The target was UPF0235 protein A3A71_02645, from candidate phyla bacteria: MKIFVQVKPNSSKNIVEQIDATHYTVSTTAPPVQGKANAAVIELLAGRLHLAKSLFSIKRGANAKQKTIEVQTNRNLFA

The starting design was a 76-residue minibinder: QSEEEREERERAMVRELIARVDAALDRGEETGDYSEAIRIWRRGKRELEAQGVDTEVVQKIFEMHDGLIEQYEAQQ

Co-folded model of the target and the binder:
């Protein structure tokens, strides 16, 4: 399944906010360097959703703040 | 009760639009031309807004997808 994530890098805190079942905002202390921010976003989402990091892949927006992330699950994420 | 049913219908309409845009983005990745996806999003958003689909949650979702589409438009 796909989720849509707005990333806020260089934040003062790490925060995951769910807007609806498929939309999230992620604030991360990580810098906006592609590899660092992307890894931090996946780690935060994996922890928030209680899924393994390996189930997440960035489909769109690897170098951008608006990302589409593929999640290999059939679980209802709006809980 | 009726409010809950309306909200679910509105979410379904937004999900359908997003799915159509995502499919158009896949096609644009094959051709290098994202204009179809941009048109589908902008027209669909306008149509939903004209129908009164504008709750606070939907407005945030629209803002996120506007940002996504702008990222693709900047690449053309």

The site lay mostly on the target's strands, with Phe4 and His23 offering rings to pack against, Gln6 and Gln66 polar amides, and Lys2, Lys59 and Arg60 a basic patch. The binder met it with helices 1 and 3. All structures and shifts in binding were computed, and none was checked by measurement.

## Candidate 1

I18Y, L25E and V57Y replaced aliphatic binder residues that respectively touched target Phe4, leaned on Arg60 and grazed Ile19. The candidate was predicted to bind more weakly than the start, which remained the running best. Binder Glu25 paired with target Arg60 and Tyr57 hydrogen-bonded to target Asp20, but Tyr18 left Phe4 for target Thr22 and His23, perhaps sacrificing useful nonpolar packing.

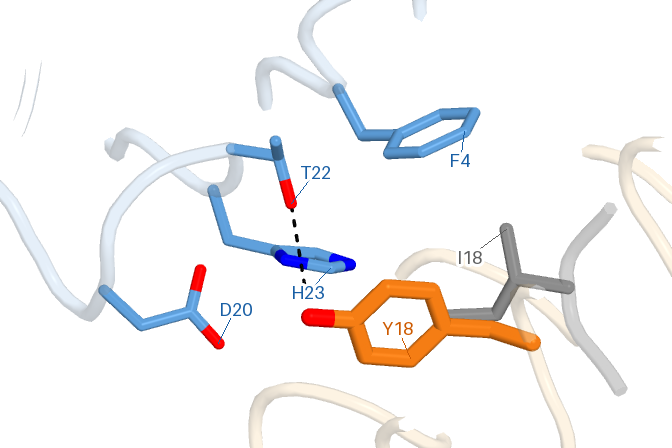
I18Y, old side chain gray and new orange, with target Phe4, Asp20, Thr22 and His23 in blue. Here and below, any dashes link polar atoms that lie close in one sampled model; the text follows the consensus of the predictions, so the two can differ.

## Candidate 2

I18H and H65K changed two binder residues resting on target Phe4, the latter also hydrogen-bonded to His23, while D26N neutralized a partner of target Lys59 and Arg60. Much weaker binding was predicted. No reliable pose emerged, so contacts could not explain the loss.

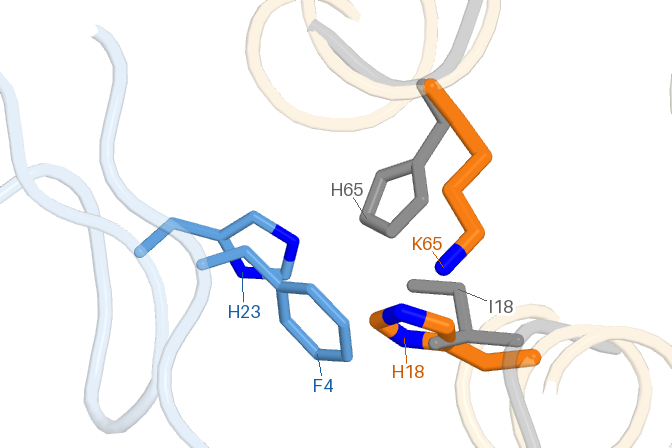
I18H and H65K overlaid on the earlier pose, beside target Phe4 and His23.

## Candidate 3

D26E lengthened the acid bridging target Lys59 and Arg60, K60A trimmed a lysine near target Ile19, and Q71E altered a contact with target Ala64 and Gln66. Together they were predicted to be damaging. Binder Glu26 switched to target Lys2, and Glu71 lost the hydrogen bond to Gln66's backbone. Reach, as well as charge, may have mattered at position 26.

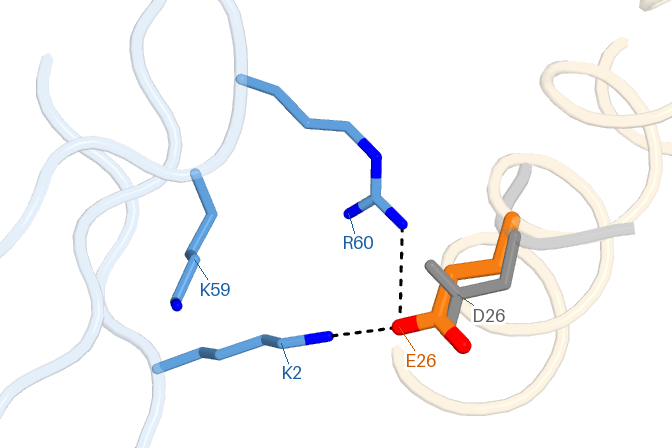
D26E with target Lys2, Lys59 and Arg60.

## Candidate 4

L25F and Y72W enlarged two binder residues lying against target Arg60, and D26Q removed a charge paired with it and Lys59. This candidate was predicted to bind far more weakly. Binder Phe25 kept its contact, but Trp72 only brushed Arg60 and Gln26 formed no salt bridges, plausibly the larger cost.

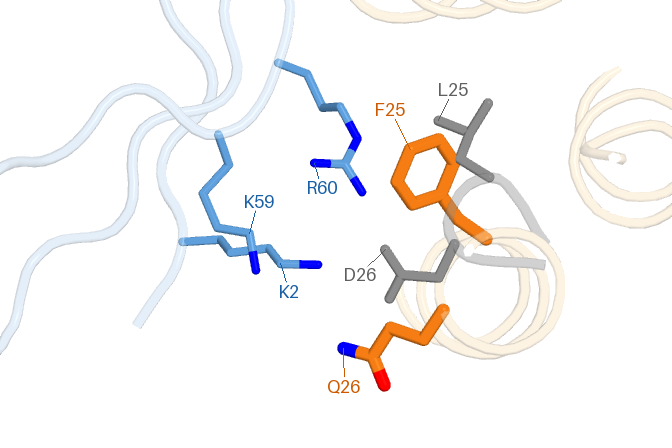
D26Q and L25F with target Lys2, Lys59 and Arg60.

## Candidate 5

R11L and Q59L changed binder residues without lasting contacts, while M64L replaced the methionine covering target Phe4, Val5, Gln6 and His23. The set was predicted to be tolerated, with binding about unchanged, and was not kept. Binder Leu64 retained most of that packing and Arg15 paired with target Asp20, suggesting that leucine could stand in for methionine.

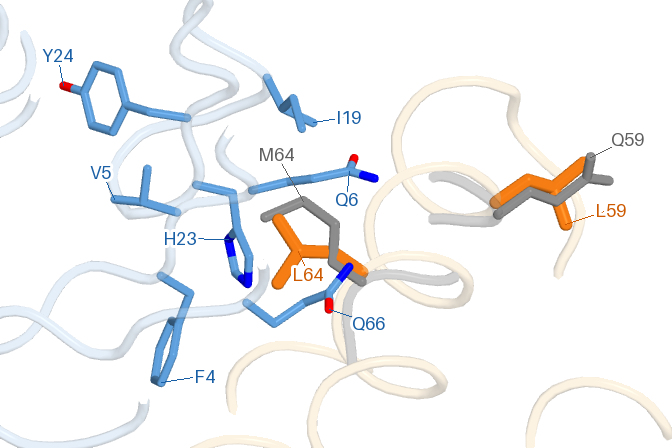
M64L and Q59L with target Phe4, Val5, Gln6 and His23.

## Candidate 6

E29Q neutralized a partner of target Arg60, M64N shortened the residue over target Phe4, and L68H replaced a leucine skimming target Gln66 and Thr68. The edits were predicted to be severely damaging. Binder His68 hydrogen-bonded to Gln66, but Asn64 left Phe4 and Gln29 lost the salt bridge, losses that probably outweighed the gain.

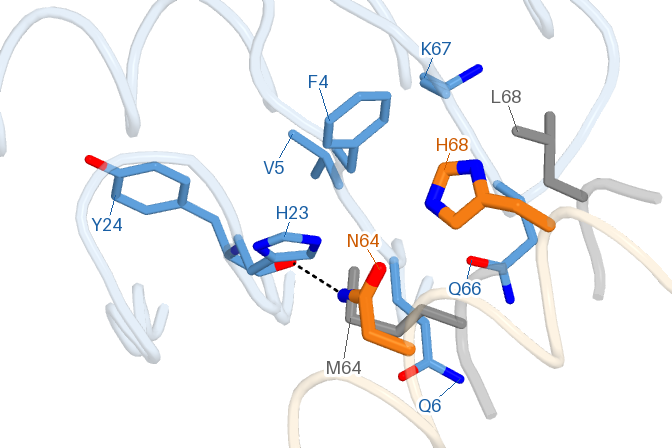
M64N and L68H with target Phe4, His23, Tyr24 and Gln66.

## Candidate 7

L25D and E29D put aspartates at two binder positions touching target Arg60, and M64E put an acid at one covering target Phe4. Predicted binding fell sharply. Both aspartates made salt bridges, but binder Asp22 and Asp26 lost theirs to Arg60, and Glu64 abandoned Phe4. The acids may have competed for partners while nonpolar packing suffered.

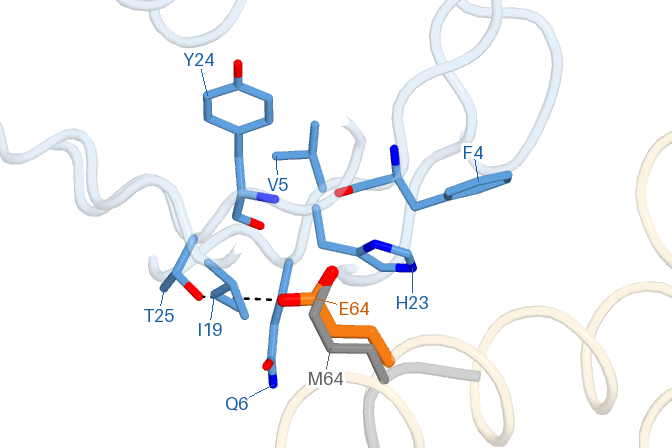
M64E with target Phe4, Gln6 and Thr25.

## Candidate 8

D26M removed the acid facing target Lys59 and Arg60, H65D replaced the ring against target Phe4 and His23, and L68Y enlarged a residue near target Gln66 and Thr68. The candidate was predicted to bind much more weakly. Its placement was too uncertain to show why.

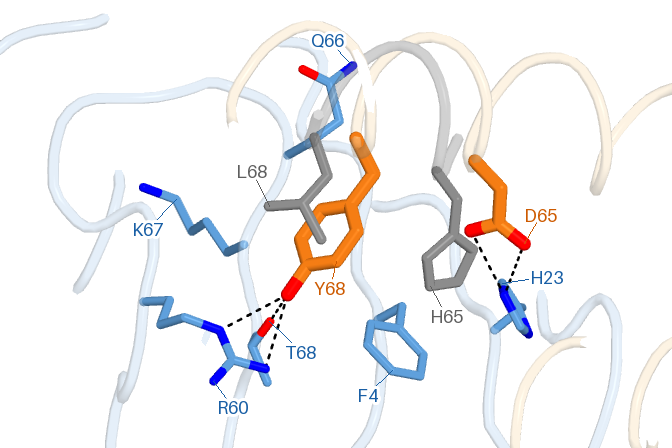
L68Y and H65D with target Phe4, His23, Gln66 and Thr68.

## Candidate 9

L25N and E29F changed two binder contacts with target Arg60, and Q71L removed the amide bonded to the backbone of target Gln66. The combination was predicted to be highly damaging. Binder Asn25 and Phe29 scarcely reached Arg60, and Leu71 held only target Ala64, so both helices apparently lost grip.

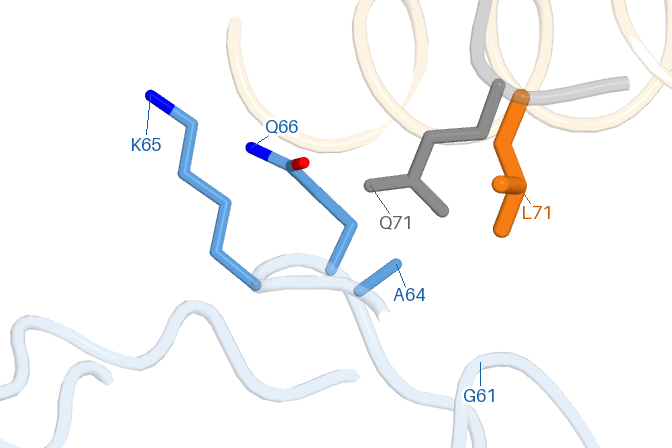
Q71L with target Ala64 and Gln66.

## Candidate 10

I18H and M64Y placed rings at two binder positions on target Phe4, while D26E extended the partner of target Lys59 and Arg60. Binding was predicted to be far weaker. Binder Tyr64 hydrogen-bonded to target Lys67 and Thr68, but binder His65 lost Phe4 and Glu26 again moved to target Lys2. The new bonds seemingly could not repay that rearrangement.

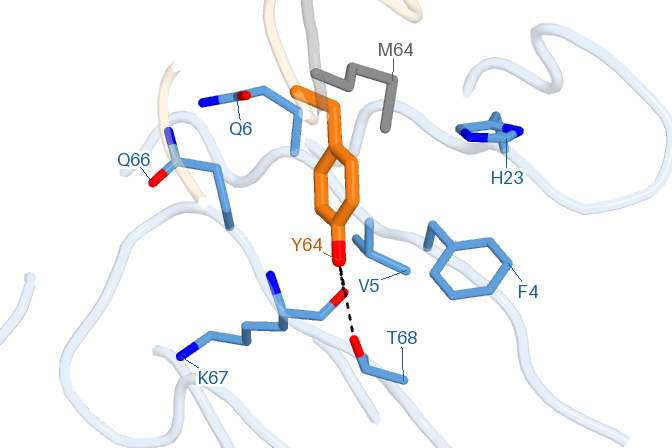
M64Y with target Phe4, Lys67 and Thr68.

## Candidate 11

E29P removed a salt bridge partner of target Arg60, H65Q replaced the ring touching target Phe4 and His23, and G67H added a side chain near target Gln66. The candidate was predicted to bind more weakly. Binder Gln65 kept the His23 hydrogen bond and His67 met Gln66, but positions 64 and 65 both lost Phe4, a likely cost. Pro29 made no lasting contact and may have strained its helix.

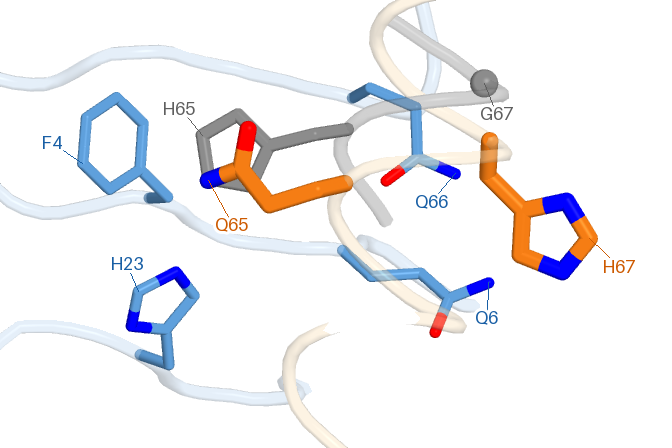
H65Q and G67H with target Phe4, His23 and Gln66.

## Candidate 12

I18A shrank a binder contact with target Phe4, K60E reversed a charge near target Ile19, and L68K put a base near target Gln66 and Thr68. These were predicted to be very damaging. Binder Ala18 still touched Phe4 and Glu60 met Ile19, but Lys68 hardly engaged and Gln71 lost its contacts. Thinner packing and a loosened helix 3 may both have contributed.

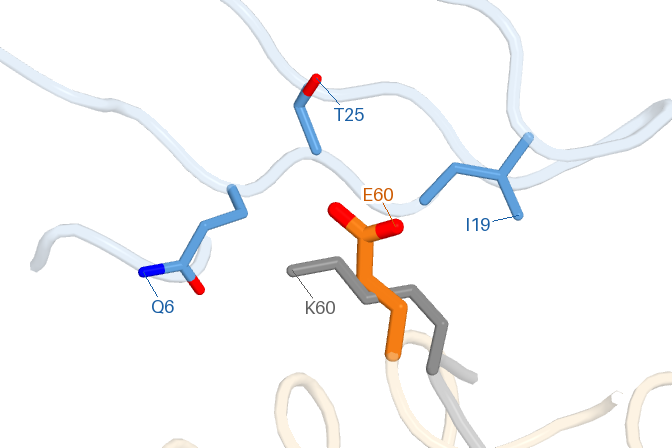
K60E with target Gln6, Ile19 and Thr25.

## Candidate 13

K60Y changed the binder lysine grazing target Ile19, while M64H and H65Y changed the pair covering target Phe4 and His23. The prediction was for much weaker binding. Without a dependable pose, crowding by the new rings remained only a guess.

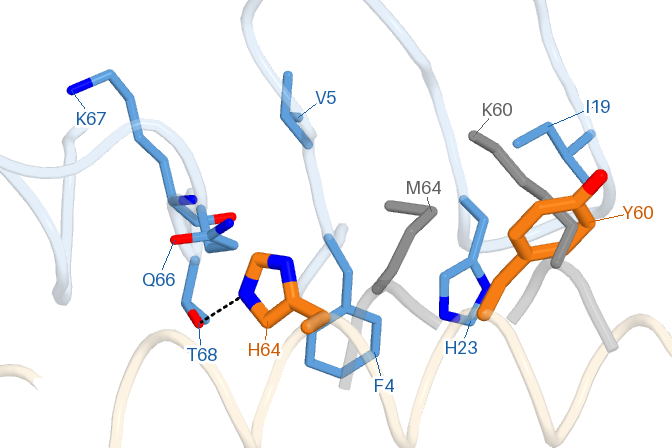
M64H and K60Y with target Phe4, Ile19 and His23.

## Candidate 14

D22P removed the acid bridging target Lys2 and Arg60, while E29D and Y72K altered two more partners of that arginine. The set was predicted to be strongly damaging. Binder Asp29 kept its salt bridge, but Pro22 made only glancing contact and Lys72 brought positive charge beside Arg60. Lost pairing, repulsion and helix distortion were all plausible causes.

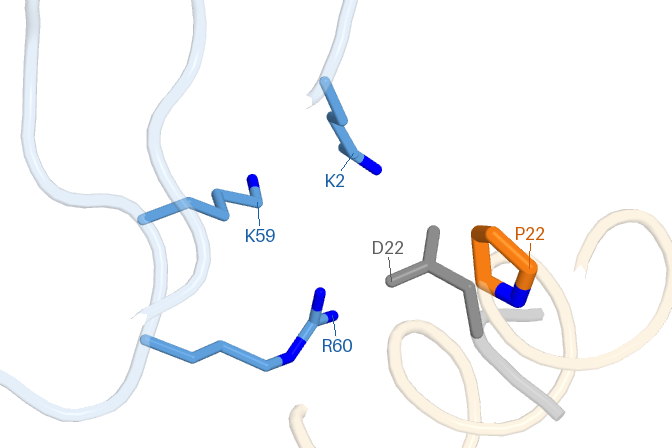
D22P with target Lys2, Lys59 and Arg60.

## Candidate 15

R11L replaced a binder arginine with no stable partner, while G67E and L68E put acids at positions that only skimmed target Gln66 and, for 68, Thr68. The candidate was predicted to bind more tightly and became the running best, carrying all three edits forward.

Binder Glu67 hydrogen-bonded to target Gln6 and Gln66, and Glu68 to target Thr68, although binder Gln71 lost its hold. Carboxylates suit such amide and hydroxyl donors. R11L and a salt bridge from binder Arg15 to target Asp20 appeared both here and in the neutral candidate 5, making the glutamates the likelier contributors, though neither was isolated.

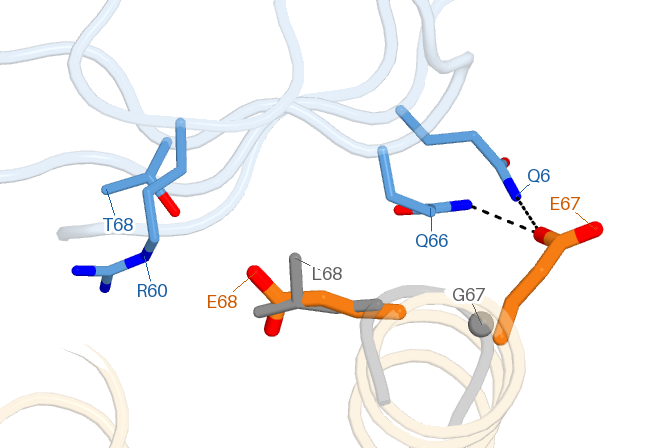
G67E and L68E with target Gln6, Gln66 and Thr68.

## Candidate 16

On the new running best, I18F enlarged a contact with target Phe4, D22G removed the partner of target Lys2 and Arg60, and E67T shortened the acid bonded to target Gln6 and Gln66. It was predicted to bind far more weakly. Binder Phe18 shifted to target His23, Gly22 offered only a backbone hydrogen bond, and Thr67 touched Gln66 without bonding. Any of these could have hurt.

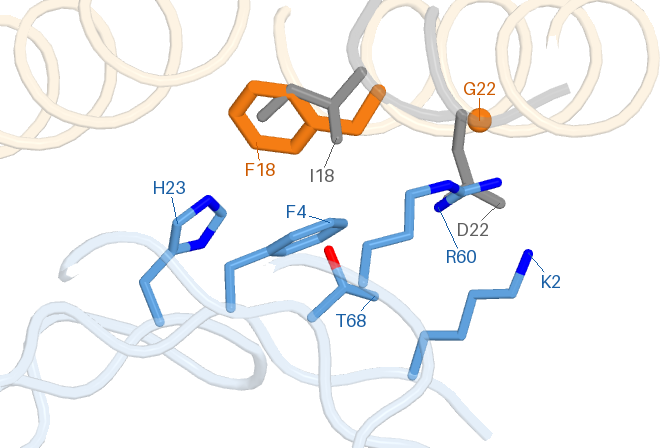
D22G and I18F with target Lys2, Phe4, His23 and Arg60.

## Candidate 17

K60A and Y72E changed binder residues marginally touching target Ile19 and Arg60, respectively, and E67G removed the side chain bonded to target Gln6 and Gln66. The edits were predicted to be damaging. Binder Glu68 gained a salt bridge to Arg60 and Gln71 recovered its backbone contact, but Gly67 hardly reached the target, consistent with Glu67 having been useful.

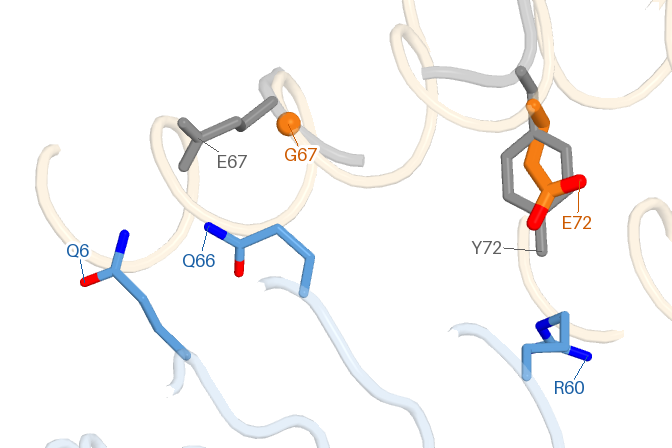
E67G and Y72E with target Gln6, Arg60 and Gln66.

## Candidate 18

R15N replaced the binder arginine touching target Asp20 and Phe78, M64L the methionine over target Phe4, Val5, Gln6 and His23, and Q71N a glutamine now only brushing target Ala64 to Gln66. Tighter binding was predicted, and this became the running best.

Binder Asn15 hydrogen-bonded to Asp20 and Asn71 to Gln66, while Leu64 exchanged His23 for Gln66. Binder Glu29 lost its salt bridge to target Arg60. The shorter amides may have fitted their partners better, but no edit could be credited alone.

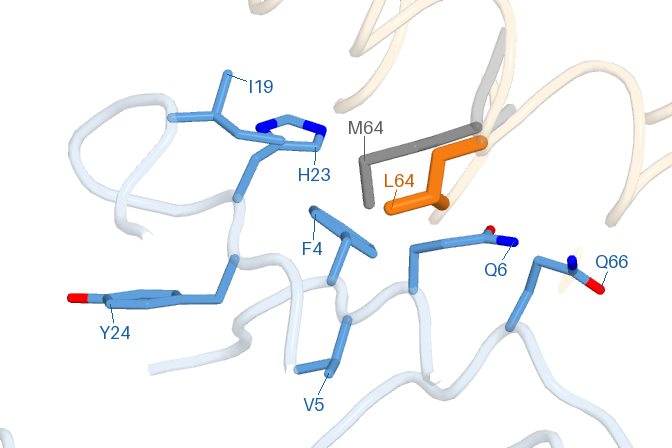
M64L with target Phe4, Val5, Gln6, His23 and Gln66.

## What the target favored

The best design overall was candidate 18, carrying R11L, R15N, M64L, G67E, L68E and Q71N: QSEEEREERELAMVNELIARVDAALDRGEETGDYSEAIRIWRRGKRELEAQGVDTEVVQKIFELHDEEIENYEAQQ

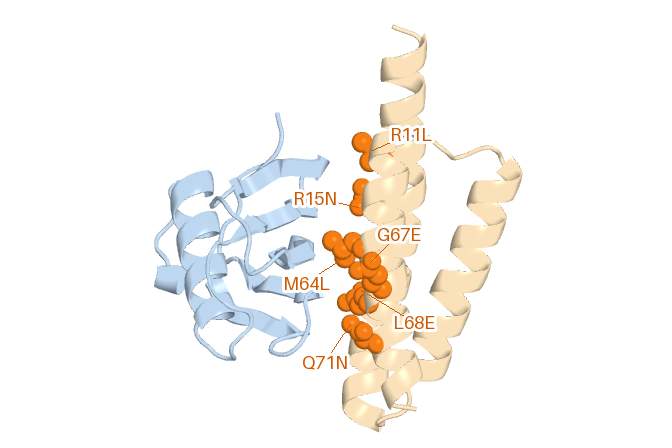
The final complex, target pale blue and binder pale orange, with side chains changed from the start as orange spheres.

The predictions favored covering target Phe4 with binder Ile18, His65 and leucine or methionine at 64. At the target's basic patch they favored binder Asp22, Asp26 and Glu29, with Leu25 against Arg60. Along helix 3, they favored Glu67, Glu68 and Asn71 facing the target's Gln6 and Gln66 region, while on helix 1 a polar residue at 15 served target Asp20.

They disfavored polar or aromatic replacements at binder position 64, rings or alanine at 18, prolines in helix 1, lysine beside target Arg60, and lengthening or neutralizing Asp26. Because edits always came in groups, each of these preferences remained an inference.